# Tuning a minibinder against a universal stress protein

The target is a universal stress protein from Burkholderiales, and the sequence used here may cover one domain of it.

Target sequence: MKILLAVDDSPFSKHMLAYLAAHAEWFNPANDYTVLHCITPLPNGLAPLLDAAQTRAREEAEAQAVFAPLRVFLERHQIKPSFVHEVGHPASAITGLAQRGGFDLVMVGSRGHGALGSLVLGSTATKVLALSKVPVLIIRHDERHASARV

The binding site centers on a β-strand near the target's C-terminus, flanked by helices and loops. The binder is an 81-residue miniprotein.

Starting sequence: GLSRRQVRELKAFIERFFPGSSIEVSYDPDTGDLIVEMITAEGVPIPVESEVPPEKRKVVFPIPEKDGSGRYTILELVVPQ

Predicted structure:
Amino acid sequence: MKILLAVDDSPFSKHMLAYLAAHAEWFNPANDYTVLHCITPLPNGLAPLLDAAQTRAREEAEAQAVFAPLRVFLERHQIKPSFVHEVGHPASAITGLAQRGGFDLVMVGSRGHGALGSLVLGSTATKVLALSKVPVLIIRHDERHASARV
Amino acid sequence: GLSRRQVRELKAFIERFFPGSSIEVSYDPDTGDLIVEMITAEGVPIPVESEVPPEKRKVVFPIPEKDGSGRYTILELVVPQ
């Protein structure tokens, strides 16, 4: 399968990747994985302060800061994805790449915890669900106490 | 609850995205709904929950964590129509 892994520097992205690595029976390391990080554009008040080369250098530095620890973790688990960054709004970047890249699945980590865990999705995950024309798999904790058996 | 068409589509997704897993389908005589479980390769039954808006299908897999904590990792599969 061709799988798009949408990530940021949050613990939810790290949890998703850890879950994926721990479940090789479902997430085969031989799948074609792409890790996408979306960089928010500079606010309009700051955009005139950088030239194009400085802007690209900032974007590259942010992408490498997010990707470096993820690359180490995934390679330890025999997963060698492509790493891609885009500038723009995360949900549009994720869904746009998933469609134009011919992806079979989009994976997103999301907030989920406590008594309100199932009621609170991250804004990016909510928007990806609304916009995606590709199947989306959301991975989140359920911290409701599972006194529930089964 | 899930319709028979929805169960067939779910089976195709489970076979594609959860290799080695199977589906058990039963009938709830009280509600008339089909009850669907994903059976993992280890034989663990995972209840399948579905919300079906007309334009999208959301399927929820509460996977018990293997550490014996009694916690779940929630996998939500959303399929565009």

The binder's fifth strand pairs with the target through backbone hydrogen bonds to target V136, I138, R140 and D142. Its first helix rests against target M1, D104 and L105, while several other binder residues gather around target W26.

All structures and binding outcomes here are computed predictions, not measurements. Each variant is built from the best design so far, called the parent sequence, and is compared with it. Substitutions always refer to the binder.

## 1. Y72H

Binder Y72, in the fifth strand, shares a backbone hydrogen bond with target D142. After Y72H, predicted affinity is about the same, so tyrosine stays. Histidine makes the same bond, which needs no particular side chain.

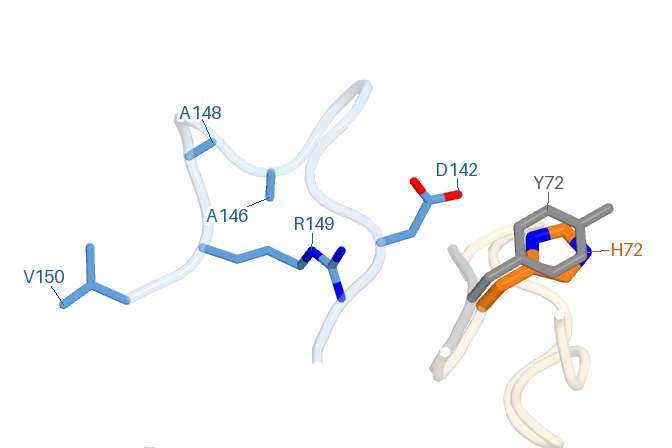
Y72H near target D142, with the old side chain in gray, the new one in orange and target residues in blue. In every panel, a dashed line is a polar contact in that particular model; the text counts only contacts that most of the models share.

## 2. F18L and E65L

Both are loop positions: binder F18 packs against target W26, and binder E65 grazes target H141. Relative to the parent sequence, the pair is predicted to disfavor complex formation and is dropped. The variant has no reliably modelled pose. Losing an aromatic partner for the tryptophan may matter, but the two effects cannot be separated.

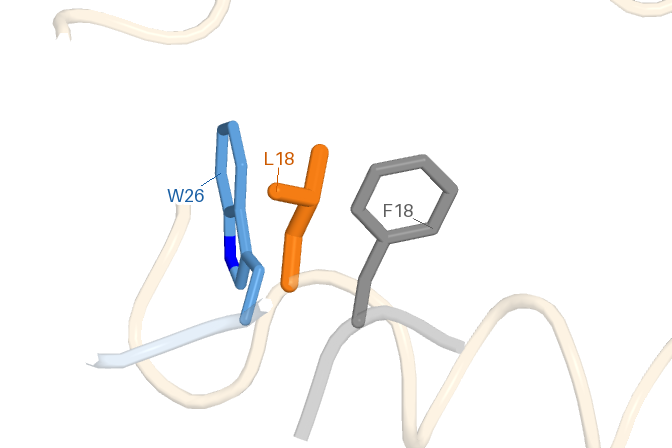
F18L beside target W26, with the variant overlaid on the parent's pose.

## 3. F17L

Binder F17, on the first helix, leans on target M1 and L105. Scoring places F17L above the parent sequence, and it is carried forward.

Leucine contacts target L137, while binder F13 gains contacts with target M1 and L105. Binder K66 also picks up a hydrogen bond to the backbone of target A22, and binder E42 no longer sits near the like-charged target E25. The smaller side chain may let the helix settle more comfortably.

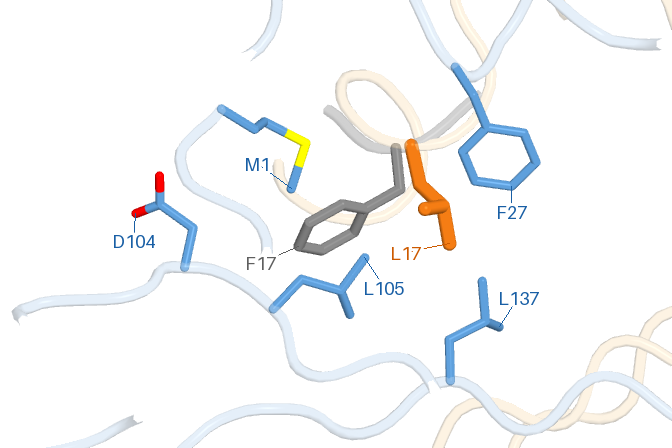
F17L among target M1, L105 and L137.

## 4. E76V

Binder E76 pairs its backbone with target I138 and forms a salt bridge with target R140. E76V is predicted to be strongly unfavorable for binding, and no dependable pose emerges. Valine gives up the charge and may be too short to offer another contact in return.

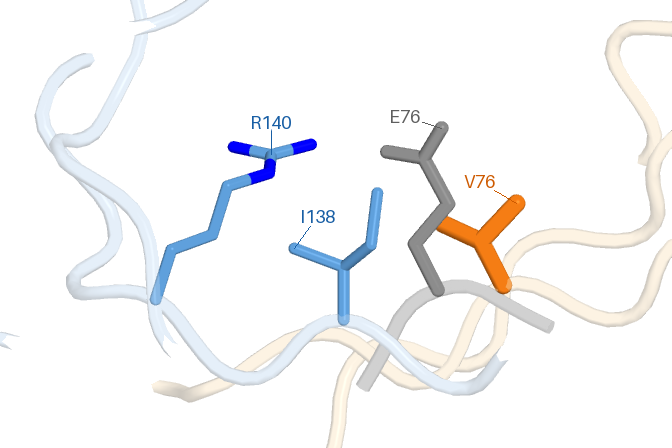
E76V near target I138 and R140, overlaid on the parent's pose.

## 5. S21F

Binder S21 lies in a loop, just brushing target W26. After S21F, predicted affinity is much lower. The new ring presses against target E25 and W26, but other contacts disappear, including binder P19 with target W26 and binder L17 with target L137. The added bulk probably displaces more useful packing than it supplies.

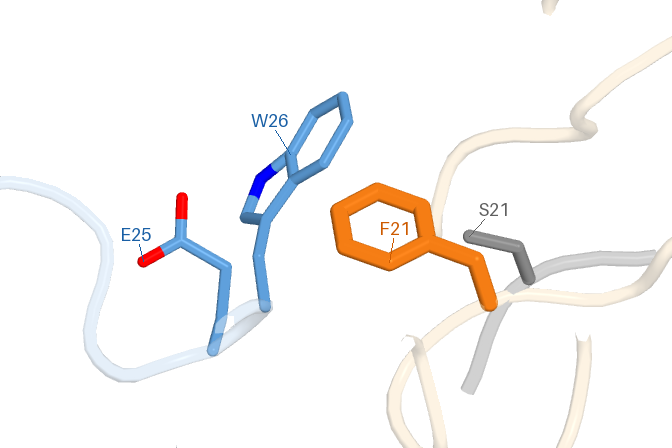
S21F beside target E25 and W26.

## 6. L17M and E49Q

Binder L17 touches target L137, whereas binder E49, in the third strand, has no consistent target contact. In the prediction, the pair disfavors complex formation.

Methionine reaches both target L105 and L137, and glutamine finds no partner. Binder M38 loses its contact with target W26, and binder K66 its bond to target A22. The longer side chain may shift the fit, though E49Q could also contribute.

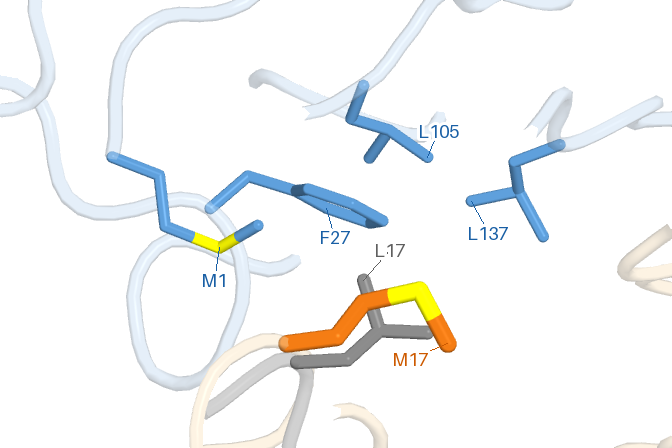
L17M near target L105 and L137.

## 7. F18N

This substitution replaces the binder's F18 ring, which lies against target W26, with a small polar amide. Scoring puts F18N below the parent sequence.

Asparagine hydrogen-bonds to the backbone of target E25. Binder P19 loses target W26, and binder L17 shifts from target L137 to that tryptophan. The new bond seems a poor trade for aromatic packing, consistent with variant 2.

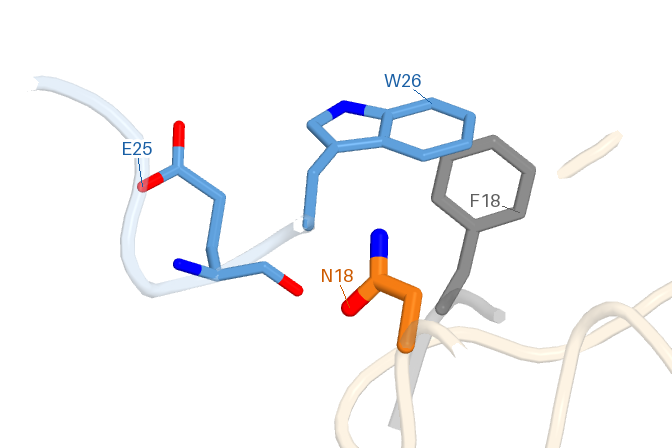
F18N next to target E25 and W26.

## 8. R16N and L17E

Binder R16 rests on target M1 and forms a salt bridge with target D104, while binder L17 meets target L137. Together, these substitutions are predicted to be highly unfavorable for binding. No trustworthy pose is available. Removing the salt bridge and placing an acid by a hydrophobic patch could each be costly.

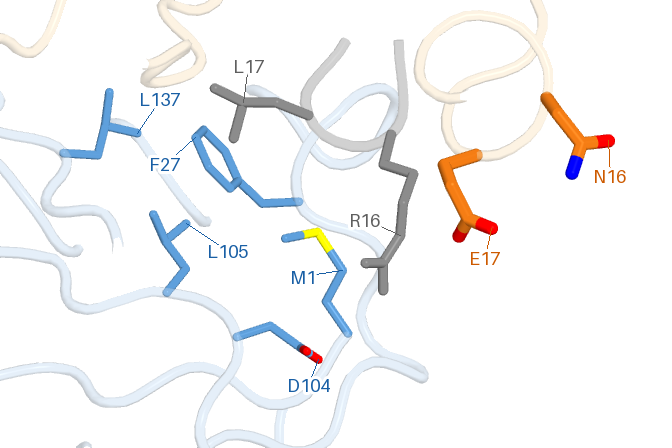
R16N and L17E near target M1, D104 and L137, overlaid on the parent's pose.

## 9. L75V

Binder L75, in the fifth strand, nestles against target Y19, L137 and I139. After L75V, computed affinity is essentially unchanged, and leucine stays. Valine reaches the same residues, suggesting that a somewhat smaller hydrophobic side chain suffices here.

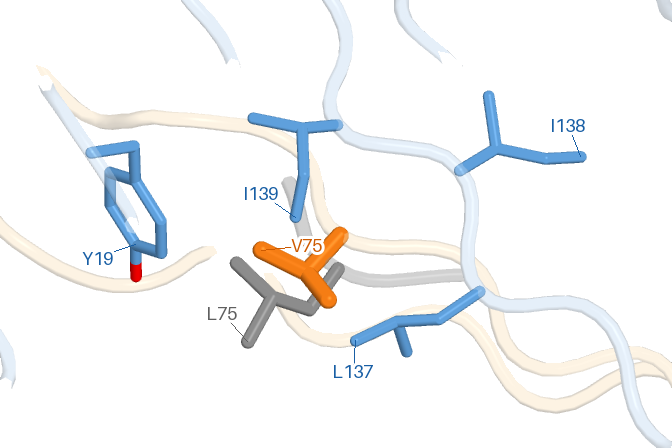
L75V among target Y19, L137 and I139.

## 10. R71D and L77I

Binder R71, in a loop, has no stable target contact. Binder L77, in the fifth strand, lightly touches target L105, P135, V136 and L137. Relative to the parent sequence, the pair is expected to disfavor complex formation.

Aspartate hydrogen-bonds to target H141 and contacts target E143. Isoleucine grazes only target V136 and L137, while binder L17 and K66 lose contacts. This variant alone cannot show which substitution is responsible.

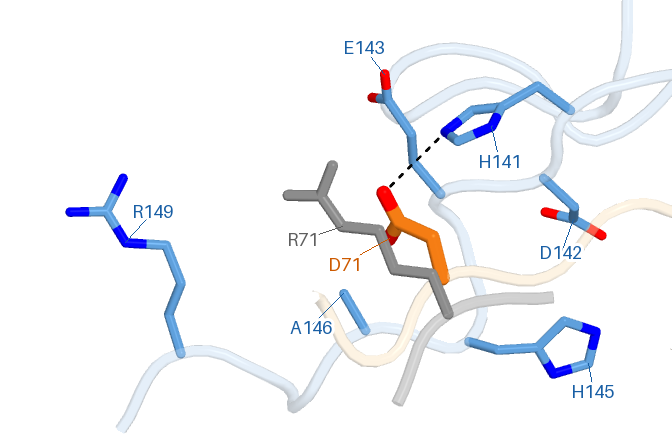
R71D near target H141 and E143.

## 11. F13L and L77A

Binder F13, on the first helix, covers target M1, L105 and P135, and binder L77 skims the same patch. Scoring places this pair far below the parent sequence.

L13 makes no lasting target contact, and A77 only brushes target V136 and L137. Binder L17, M38 and K66 lose contacts too. Shrinking both side chains may leave the junction of helix, strand and target underfilled.

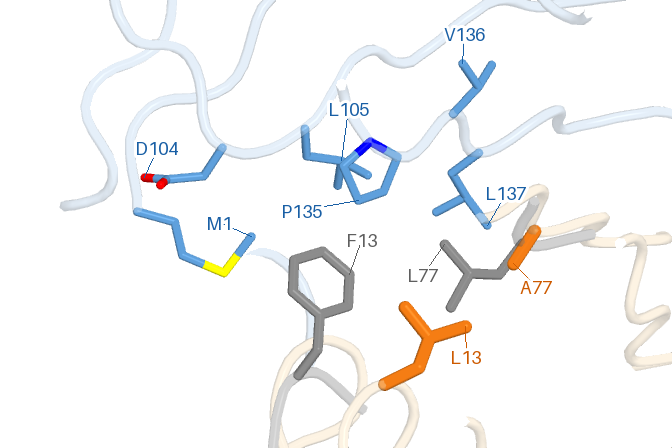
F13L and L77A near target M1, L105, P135 and L137.

## 12. R71D

Binder R71, which lacks a regular target partner, now changes alone. R71D is predicted to be neutral for binding and is not kept.

Aspartate again bonds to target H141, perhaps offsetting binder K66's lost contacts with target A22 and H23. This points to L77I as the likely liability in variant 10, possibly because isoleucine's branching fits less well.

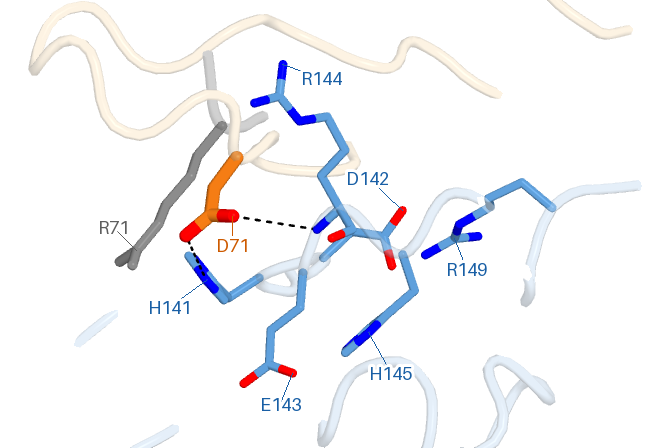
R71D alone, near target H141 and D142.

## 13. P53T and K58G

Neither binder P53, in the third strand, nor binder K58, in the fourth, consistently touches the target. After both substitutions, predicted affinity is higher, and this variant becomes the parent sequence.

The new residues make no steady target contacts either, so the interface does not explain the gain. Replacing proline restores a backbone hydrogen-bond donor and might help the binder's sheet, but neither change is tested alone.

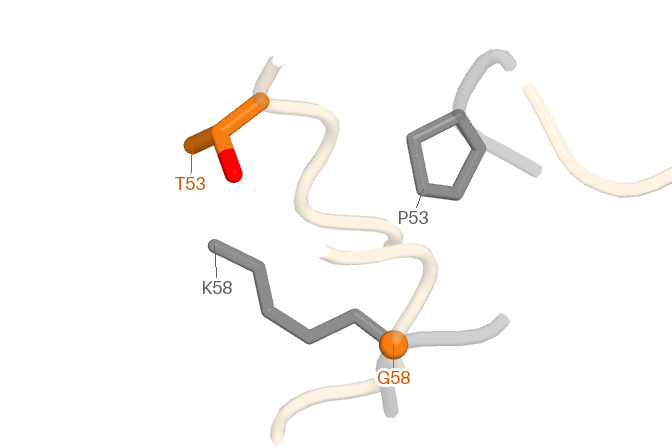
P53T and K58G, with no target residue close enough to draw.

## 14. F13L and L17V

Binder F13 contacts target M1, L105 and P135, and binder L17 contacts target L137. Shrinking both seems to leave predicted complex formation unaffected, so the parent sequence stands.

L13 retains target P135, and V17 meets target L105. Binder L77 now packs against target L137, and binder M38 regains target W26. This repacking may compensate, hinting that variant 11 suffered from L77A or its combination with F13L.

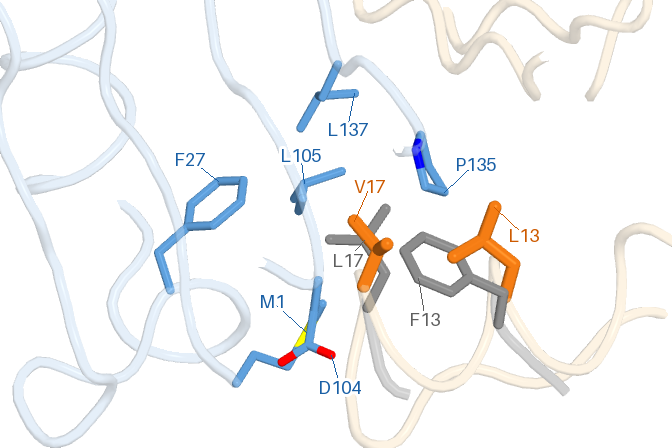
F13L and L17V near target L105, P135 and L137.

## 15. V60D

Binder V60 sits in the fourth strand without a persistent target contact. Scoring puts V60D far below the parent sequence, and the bound arrangement becomes uncertain. Lost contacts offer no explanation. Aspartate is charged and generally poor in β-strands, so it may disturb the binder's own fold.

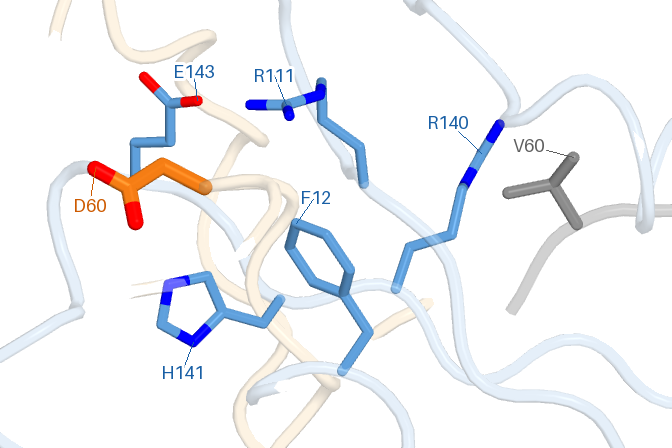
V60D overlaid on the parent's pose, with target R140, H141 and E143 among the residues shown.

## 16. R57I

Binder R57, also in the fourth strand, has no regular contact with the target. R57I is predicted to be strongly favorable for binding and joins the parent sequence.

Isoleucine gains no target partner, although binder M38 returns to target W26. The benefit is probably indirect: isoleucine suits β-strands and may steady the sheet that presents the binding surface.

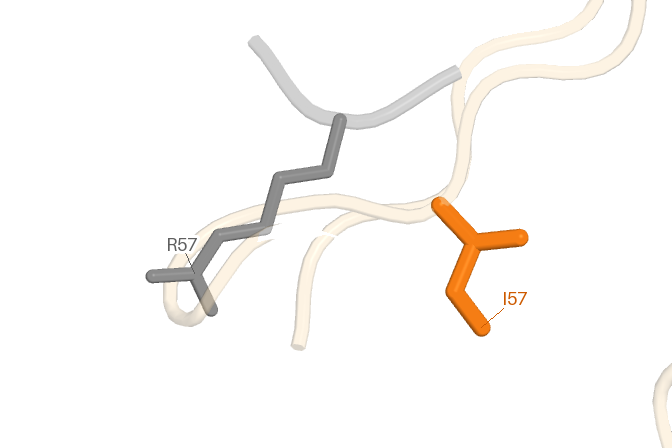
R57I, with no target residue near enough to show.

## 17. K56V and E76L

Binder K56, in the fourth strand, hydrogen-bonds to the backbone of target L129. Binder E76 pairs with target I138 and forms the salt bridge to target R140. After both substitutions, predicted affinity is about the same, and neither is kept.

Valine loses the hydrogen bond. Leucine gives up the salt bridge but preserves the backbone pairing and packs against target L119 and I138. That packing may supply what valine could not in variant 4, although the surrounding sequence also differs.

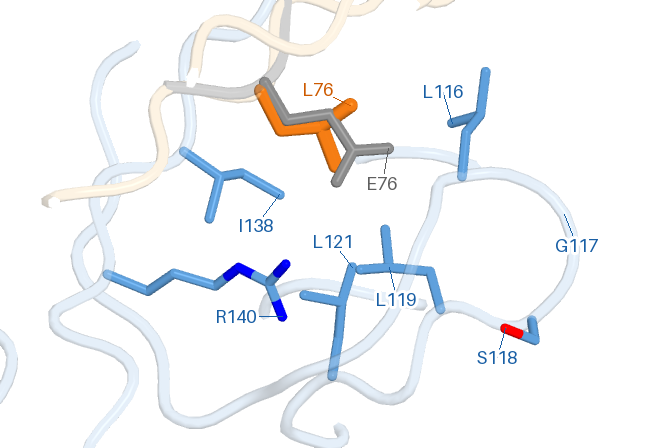
E76L near target L119, I138 and R140.

## 18. Y72H

Y72H returns in the updated parent sequence, where binder Y72 still pairs with target D142. It is predicted to leave complex formation unaffected, and tyrosine stays. The backbone bond survives again, which probably explains the tolerance, though binder K56 loses its bond to target L129.

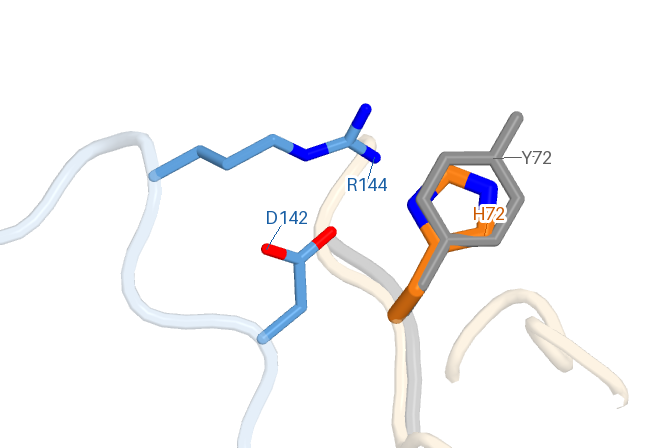
Y72H near target D142 and R144.

## The best design

The best design is variant 16, carrying F17L, P53T, R57I and K58G. Its predicted binding is far better than the starting design's, and its interface is modelled with confidence.

Final sequence: GLSRRQVRELKAFIERLFPGSSIEVSYDPDTGDLIVEMITAEGVPIPVESEVTPEKIGVVFPIPEKDGSGRYTILELVVPQ

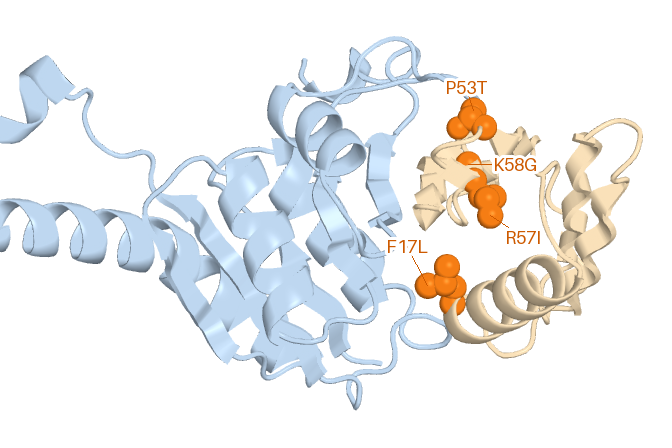
The final complex, with the target in pale blue, the binder in pale orange and side chains that differ from the start as orange spheres.

## What this target wants

The predictions favor a binder strand that pairs with target V136 through D142, using the backbones of binder positions 72, 74, 76 and 78. Along that strand, position 72 accepts tyrosine or histidine, 75 accepts leucine or valine, and 77 appears to prefer leucine. Position 76 suits glutamate facing target R140, or apparently leucine against target L119 and I138, but not valine.

On the binder's helix, the favored arrangement has F13 over target M1, L105 and P135, R16 paired with target D104, and a modest hydrophobic residue such as leucine at 17. Target W26 is best served by an aromatic binder F18 alongside P19, M38 and I63, while binder K66 complements target E25.

Behind the interface, the predictions favor strand-friendly residues at binder positions 57 and 60. They disfavor aspartate at 60, a bulky ring at 21, polar replacements at 16 and 17 together, and shrinking 13 and 77 at once.